# Reading an antibody interface on an MmcQ/YjbR protein

The target is an MmcQ/YjbR family DNA-binding protein from Alphaproteobacteria. Its site combines strands bearing aromatic side chains with neighbouring loops and a charged helical stretch.

Target sequence: MIKPEKLRAEALKLPHALERPHFDWASFRVDAQKGKIFATLPPHHEFSNVFLTPDEQRMLCAAEPRIFFPVPNKWGEKGATSIRLAACDLATLRSALVMSWRHAAPVQLHALLPGK

Starting antibody Fv: VH: EVQLVESGGGLVQPGGSLRLSCAASGFSFEYYDMNWVRQAPGKGLEWVGEIETYDNDYTTHYAESVKGRFTISRDDSKNSLYLQMNSLKTEDTAVYYCARGEPFFGVDSSRYGETYPWGQGTTVTVSS VL: DIVMTQTPLSLSVTPGQPASISCKSSQSLDWKGRVTFLNWVLQKPGQSPQRLIYEASNRVSGVPDRFSGSGSGTDFTLKISRVEAEDVGVYYCMQERRGYTFGQGTKLEIK

Modelled complex:
Amino acid sequence: MIKPEKLRAEALKLPHALERPHFDWASFRVDAQKGKIFATLPPHHEFSNVFLTPDEQRMLCAAEPRIFFPVPNKWGEKGATSIRLAACDLATLRSALVMSWRHAAPVQLHALLPGK
Amino acid sequence: EVQLVESGGGLVQPGGSLRLSCAASGFSFEYYDMNWVRQAPGKGLEWVGEIETYDNDYTTHYAESVKGRFTISRDDSKNSLYLQMNSLKTEDTAVYYCARGEPFFGVDSSRYGETYPWGQGTTVTVSS
Amino acid sequence: DIVMTQTPLSLSVTPGQPASISCKSSQSLDWKGRVTFLNWVLQKPGQSPQRLIYEASNRVSGVPDRFSGSGSGTDFTLKISRVEAEDVGVYYCMQERRGYTFGQGTKLEIK
Repeated sequence: MIKPEKLRAEALKLPHALERPHFDWASFRVDAQKGKIFATLPPHHEFSNVFLTPDEQRMLCAAEPRIFFPVPNKWGEKGATSIRLAACDLATLRSALVMSWRHAAPVQLHALLPGK
Repeated sequence: EVQLVESGGGLVQPGGSLRLSCAASGFSFEYYDMNWVRQAPGKGLEWVGEIETYDNDYTTHYAESVKGRFTISRDDSKNSLYLQMNSLKTEDTAVYYCARGEPFFGVDSSRYGETYPWGQGTTVTVSS
Repeated sequence: DIVMTQTPLSLSVTPGQPASISCKSSQSLDWKGRVTFLNWVLQKPGQSPQRLIYEASNRVSGVPDRFSGSGSGTDFTLKISRVEAEDVGVYYCMQERRGYTFGQGTKLEIK
């Protein structure tokens, strides 16, 4: 079970992460030149969205179908993937956020991720 | 209120060039895909092409009839959409409309009920 | 390369009578049973085009309920339950799965 405040906190830990409104949703973007949105949080807080490749989406949805499902619109066809917060654990959330962040961040910033 | 206003149309000779502009206001332009659509005199609507948002790297797609001759660009800081038309042919004679597409990353379904605005159009005439 | 084919290309209808327009796509417009990338657009005489129906069956806000869309996959229908004088114009089906592609249009006239 991931609460919305925990999702928000985890997204904002990523390098250059900045929260902004996206219509009536919360969005999280990389605040850098050529940085992009990497996650959104709808007002209902049942799920959060990340932007993965179609291959990553297929792999995660097959491995964890109770947690991951494609966003039900044209963006889902392009890789946008929903995370069911009630079924998700913290490690899975962090991994998905990092995957999306890497697509949203210029390659030059990737070294800023915690080394492990 | 949402507005789209095209400009830059005119009379041009075959082989010539024109640059059309579309000024947008009343919405968060940067989060929408944008399209050009044209209509030849007495004919139906024909899609010319689209440009996606910053978050999709401003990717463009074109109808086969204009590929290689037309270039779509946008400037989100000016809320403006552009169409550069080169190597114009008489069959490019049409009214050109800009049209707002889908918002990036698809918001809730209530936004799909919004009117998708089209501009009033700008006329391009390609004639000797 | 999605081709949209409309029938009929012209309709002449007595006011108050129903009208029906068919649209077929060369490829399925459904994605995973979740989304249908089909729209209906009306261009009234002397006006810019306006969207009537999105996702095959949903009316845009302000569109009268006498307009209804149906269909899935490659076969779609727009119905007007009782045609009124203000319904004259050209109706286009439009796919938005890969760019936009319009049908040829169906001109609706009042008898």

Nothing here has been tested in an assay: all structures and effects on binding are a model's predictions. Numbering is sequential along each chain. Binder residues are marked VH or VL, and unmarked residues belong to the target. Each trial is compared with the parent sequence, the best design so far.

## VH Y31T + Y32W

What happens when one CDR-H1 side chain shrinks and its neighbour grows? Predicted binding hardly changes, and the parent sequence stays. VH Thr31 still lies against His22 and Phe23, and VH Trp32 against Phe23, suggesting that neither contact requires tyrosine.

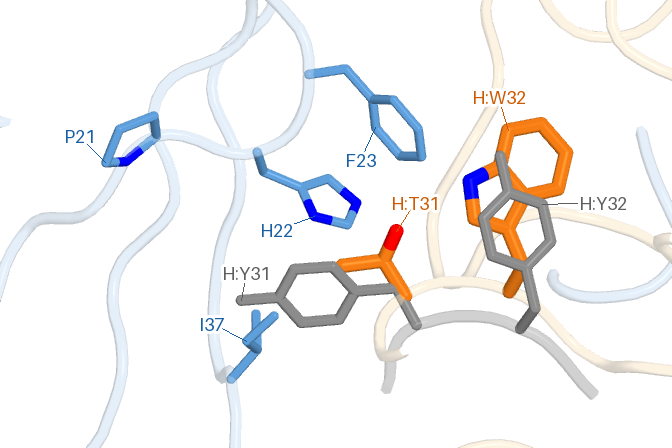
VH Y31T + Y32W beside His22 and Phe23, with old side chains gray, new ones orange and target residues blue. Each close-up shows one of several predicted models, with close polar atoms joined by dashes; the description keeps to bonds found in a majority of the models.

## VH F104Y + F105S + Y112F

How does CDR-H3 take changes to three aromatic rings? The variant is level by the score and is set aside. VH Tyr104 keeps Trp75 and trades His22 and Ile37 for Phe51. VH Ser105 gives up the phenylalanine's packing around Asn49 and Phe51, so gains and losses may cancel. VH position 112 has no lasting contact either way.

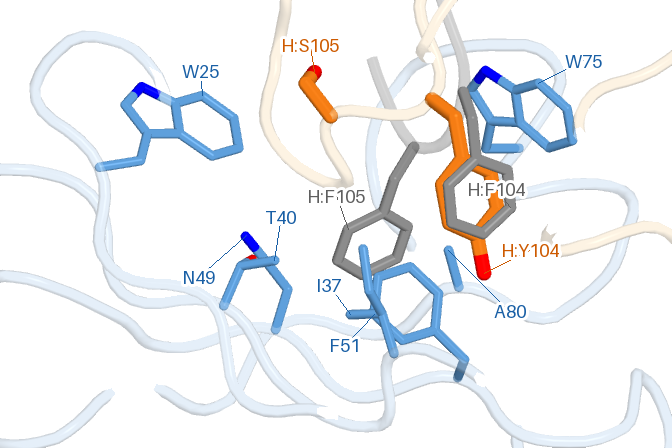
VH F104Y + F105S near Ile37, Phe51 and Trp75.

## VH D57I + G106D

What if CDR-H2 loses an acid and CDR-H3 gains one? The pair is predicted to diminish binding and is dropped. VH Asp57 pairs with Lys36 in the parent sequence, which isoleucine cannot do, and VH Gly106 grazes Asn73 and Trp75. The variant cannot be placed reliably, so any structural explanation is uncertain.

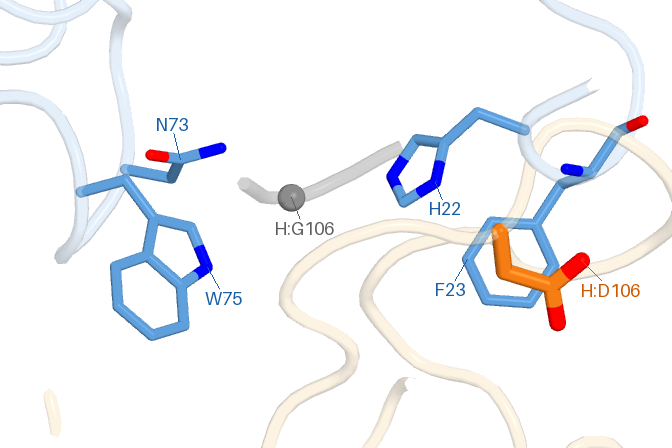
VH G106D laid onto the parent sequence's pose, near Asn73 and Trp75.

## VH F105P

Does proline suit the middle of CDR-H3? This replacement is predicted to boost binding and enters the parent sequence. VH Phe105 spreads over Thr40, Asn49, Val50, Phe51 and Ala80, whereas VH Pro105 rests against Phe51 and Trp75. Its compact ring may fit these aromatics better while restraining the loop.

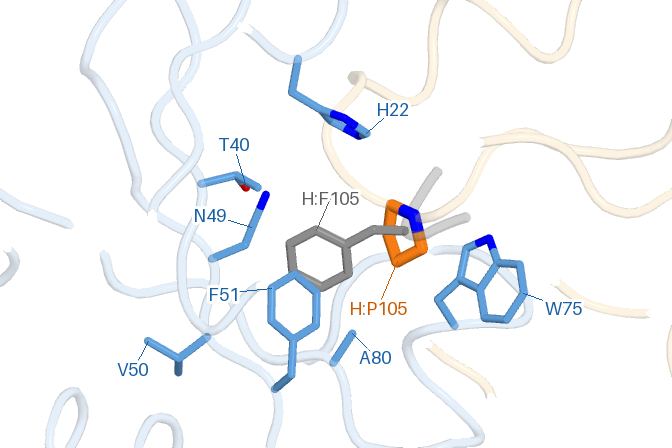
VH F105P among Thr40, Asn49, Phe51 and Trp75.

## VH Y31H + VH P103A + VL F37L

What do smaller side chains in three loops do? The variant is predicted to bind much more weakly and is discarded. VH His31 keeps His22 but loses Phe23 and a hydrogen bond to Arg29. VH Ala103 loses the backbone hydrogen bond to Trp75, and VL Leu37 lets go of Asn73 and Lys74. Any of these losses could contribute.

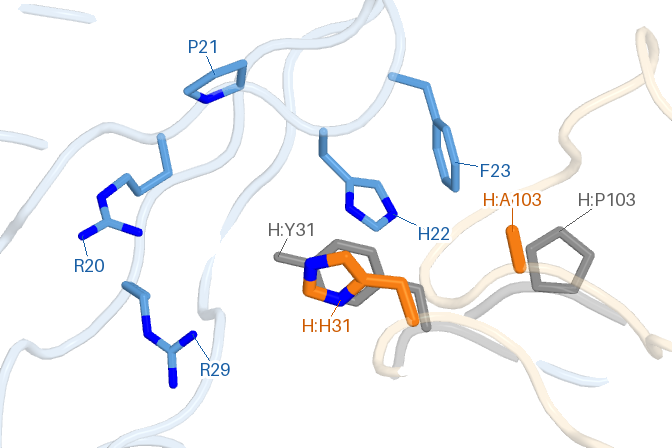
VH Y31H + P103A near His22, Phe23 and Arg29.

## VL F37Y + E96D

How about an added hydroxyl in CDR-L1 and a shorter acid in CDR-L3? Together they are expected to enhance affinity greatly, and both are carried forward. VL Tyr37 keeps the ring's contact with Asn73 and Lys74, adds hydrogen bonds to their backbones, and both touches and hydrogen-bonds to Glu77. VL position 96 only brushes Lys74 with either acid, making the tyrosine the likelier cause, though the pair is not separated.

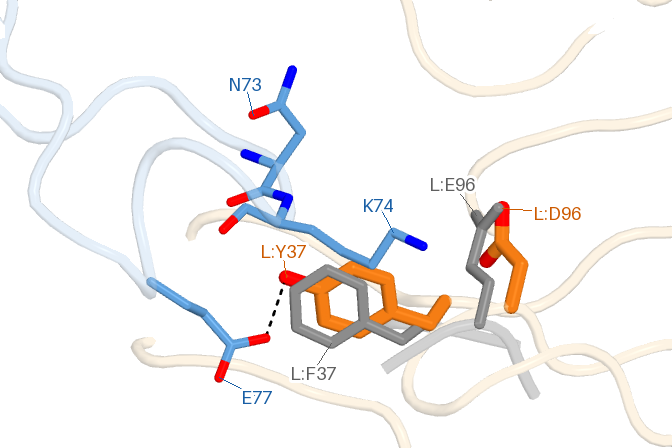
VL F37Y + E96D beside Asn73, Lys74 and Glu77.

## VL Y37L

Can leucine stand in for that tyrosine? The variant is far inferior by the score, so tyrosine stays. VL Leu37 holds none of the contacts with Asn73, Lys74 and Glu77. This single replacement shows that the position matters, probably because it needs both a ring's reach and a polar tip.

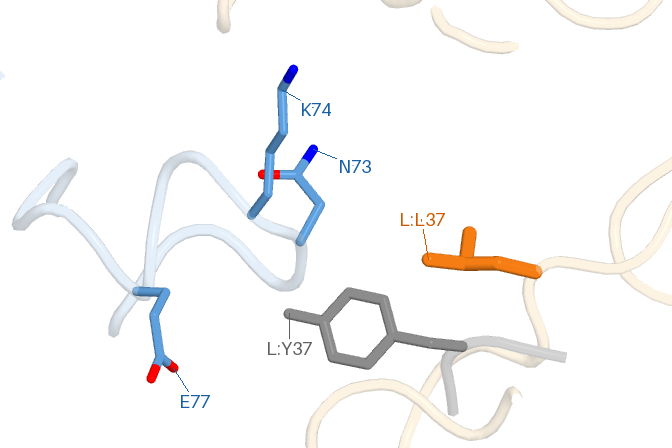
VL Y37L opposite Asn73, Lys74 and Glu77.

## VH Y54W + P105Y

What comes of larger rings in CDR-H2 and CDR-H3? They are expected to reduce affinity and are not kept. VH Trp54 meets Arg29 and Ile37, giving up the tyrosine's hold on Lys34 through Lys36, including a hydrogen bond to the Gly35 backbone. VH Tyr105 touches Ile37 and Phe51 but loses Asn49, Val71, Trp75 and a backbone hydrogen bond to Thr40. Either ring may be too bulky for the earlier fit.

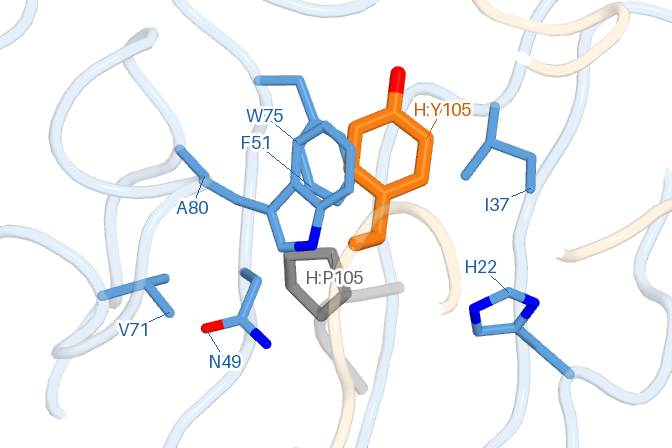
VH P105Y among Ile37, Phe51, Val71 and Trp75.

## VH N56E + VH D108Y + VL W31R

How does redistributing charge play out? The design is predicted to bind more weakly, leaving the parent sequence unchanged. VH Glu56 gains a salt bridge to Lys78, and VH Tyr108 reaches Trp25 and Phe47 while removing an acid near Asp24. VL Arg31 pairs with Glu77, but the tryptophan's cover over Pro70 and Gly76 disappears, as does the bridge from VL Arg97 to Glu77. The new charge pairs may not repay those losses.

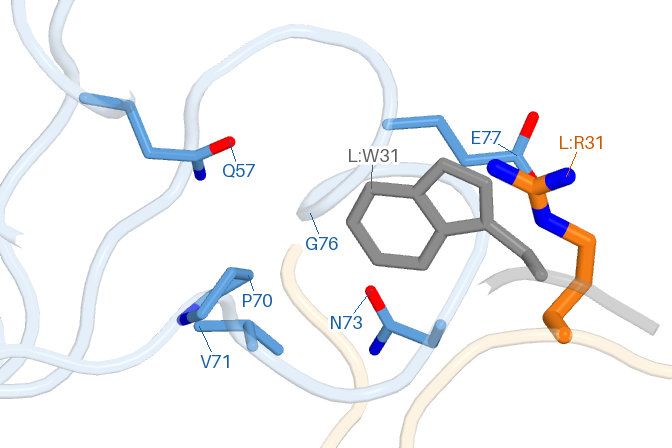
VL W31R near Pro70, Gly76 and Glu77.

## VL W31F

And phenylalanine at that CDR-L1 position? Expected affinity is about the same, and tryptophan is retained. VL Phe31 covers Pro70, Gly76 and Glu77 just as VL Trp31 does, so a smaller aromatic face appears sufficient.

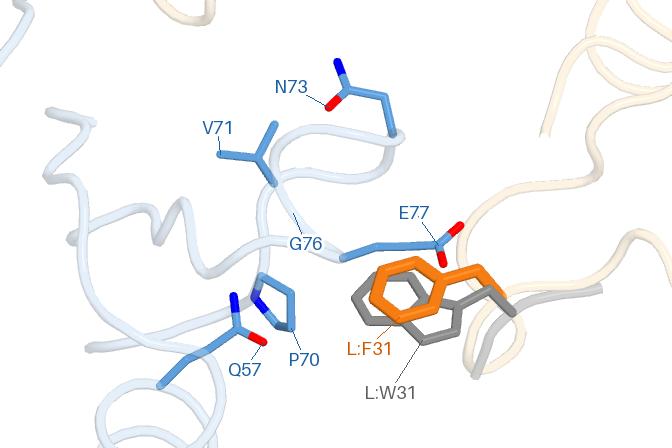
VL W31F against Pro70, Gly76 and Glu77.

## VH N56G + VH D57E + VL R34L

What follows from changing two CDR-H2 residues and a CDR-L1 arginine? The result is superior by the score and becomes the parent sequence. VH Gly56 gives up only glancing contacts, and VH Glu57 preserves the salt bridge to Lys36. VL Leu34 loses Phe69 and a hydrogen bond to the Pro70 backbone but lies against Pro70 and Pro72. A nonpolar side chain plausibly suits those prolines, although no single replacement can take the credit.

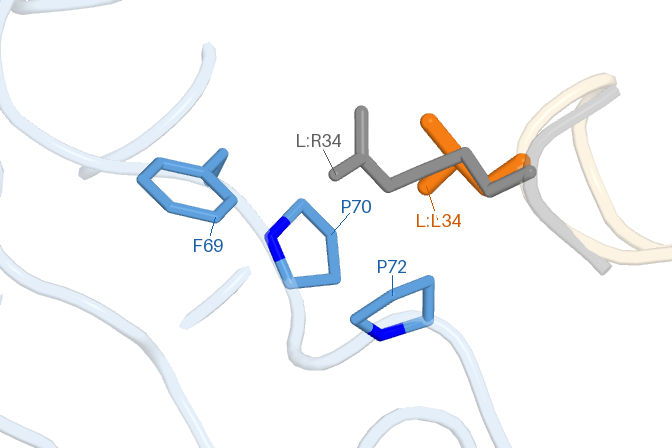
VL R34L beside Phe69, Pro70 and Pro72.

## VH P103Y + G106M

How does CDR-H3 respond when two small residues grow? The pair is predicted to diminish binding sharply and is rejected. The original residues only skim the target, while VH Tyr103 hydrogen-bonds to His22 and VH Met106 meets Phe23 and Trp25. However, the binder shifts: VH Tyr31 loses its hydrogen bond to His22 and its contact with Trp25, and VH Glu50 loses its bridge to Lys74. The added bulk seems to gain local contacts at the expense of the wider fit.

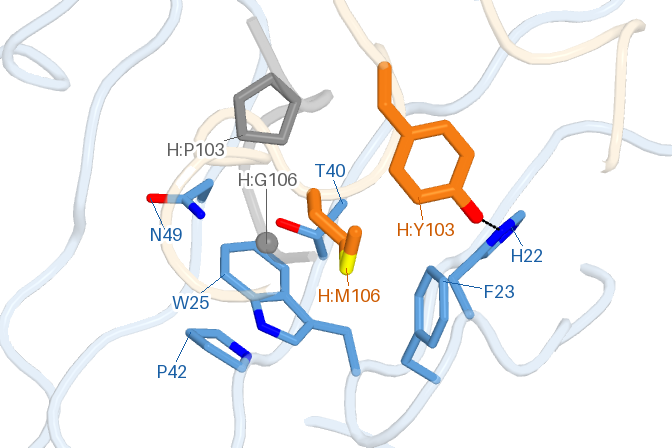
VH P103Y + G106M near His22, Phe23 and Trp25.

## VL Y37F + D96E

Do the starting residues serve at these positions in the present background? The reversal is predicted to bind far more weakly and is not adopted. VL Phe37 still touches Asn73 and Lys74 but lacks the tyrosine's hydrogen bonds and its Glu77 contact. VL Glu96 loses only a faint touch on Lys74, which again points toward the hydroxyl without isolating it.

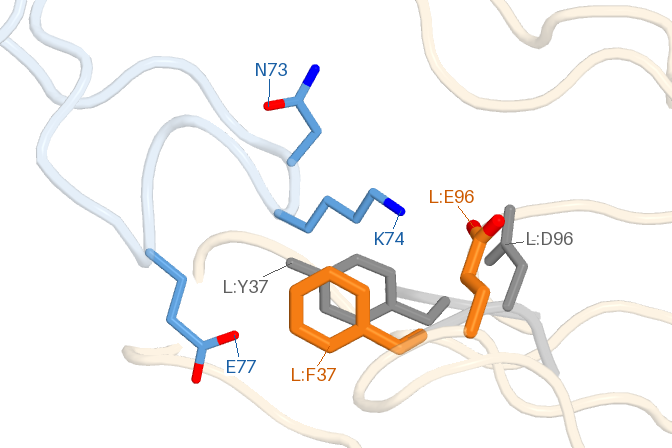
VL Y37F + D96E beside Asn73, Lys74 and Glu77.

## VH T53Y

What does another aromatic ring in CDR-H2 bring? It is expected to reduce affinity, so threonine remains. VH Tyr53 presses against Trp75, which VH Thr53 scarcely reaches. The contacts do not explain this result.

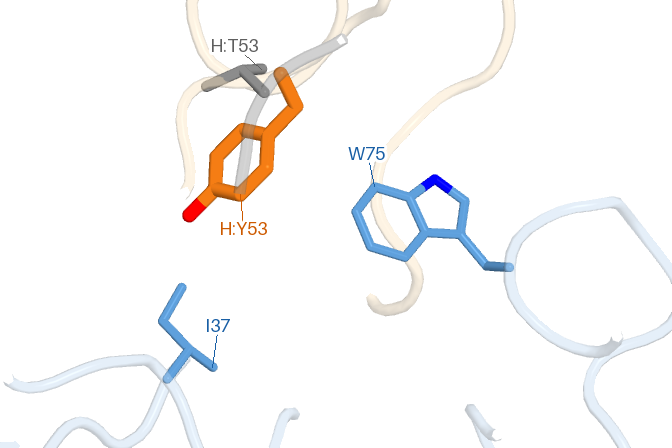
VH T53Y near Ile37 and Trp75.

## VH E57D + E102G + R111Y

What if three charged residues change together? Predicted binding is essentially unchanged, and the parent sequence stands. VH Asp57 still pairs with Lys36, and VH position 111 makes no persistent contact. VH Gly102 loses the glutamate's hydrogen bond to Asn73, which may be dispensable or offset by new contacts from VH Tyr54 to Lys34 and Gly35.

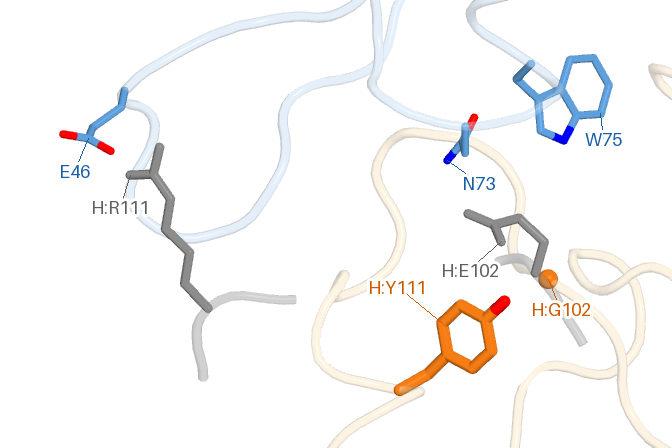
VH E102G + R111Y with Glu46, Asn73 and Trp75.

## What the predictions favor

The best design overall carries VH N56G + D57E + F105P and VL R34L + F37Y + E96D. It is predicted to bind far more tightly than the start, through a confidently modelled interface.

Final sequence: VH: EVQLVESGGGLVQPGGSLRLSCAASGFSFEYYDMNWVRQAPGKGLEWVGEIETYDGEYTTHYAESVKGRFTISRDDSKNSLYLQMNSLKTEDTAVYYCARGEPFPGVDSSRYGETYPWGQGTTVTVSS VL: DIVMTQTPLSLSVTPGQPASISCKSSQSLDWKGLVTYLNWVLQKPGQSPQRLIYEASNRVSGVPDRFSGSGSGTDFTLKISRVEAEDVGVYYCMQDRRGYTFGQGTKLEIK

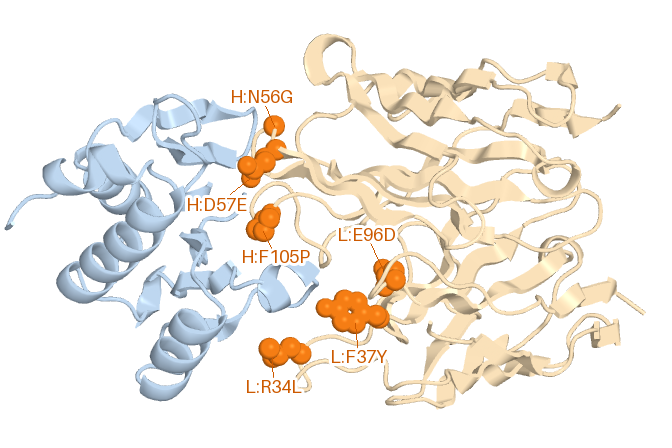
The final complex, with the target pale blue, the binder pale orange and side chains that differ from the start as orange spheres.

The predictions most clearly favor tyrosine at VL position 37, hydrogen-bonding to Asn73, Lys74 and Glu77, and proline at VH position 105, joining VH Phe104 against Phe51 and Trp75. Around Pro70 and Pro72, they support an aromatic ring at VL position 31 and, less certainly, leucine at VL position 34.

Complementary charges complete the modelled interface. VH Glu30, VH Glu50, VH Glu52 and VH Asp55 meet Arg20, Lys74, Lys78 and Arg29 respectively. Either acid at VH position 57 reaches Lys36, and VL Arg97 pairs with Glu77.

The predictions disfavor leucine at VL position 37 and tyrosine at VH position 53. Combined replacements also argue against removing the VL Tyr37 hydroxyl or enlarging VH Pro103, VH Pro105 and VH Gly106. An added contact appears to be worth little if it disturbs the fit around it.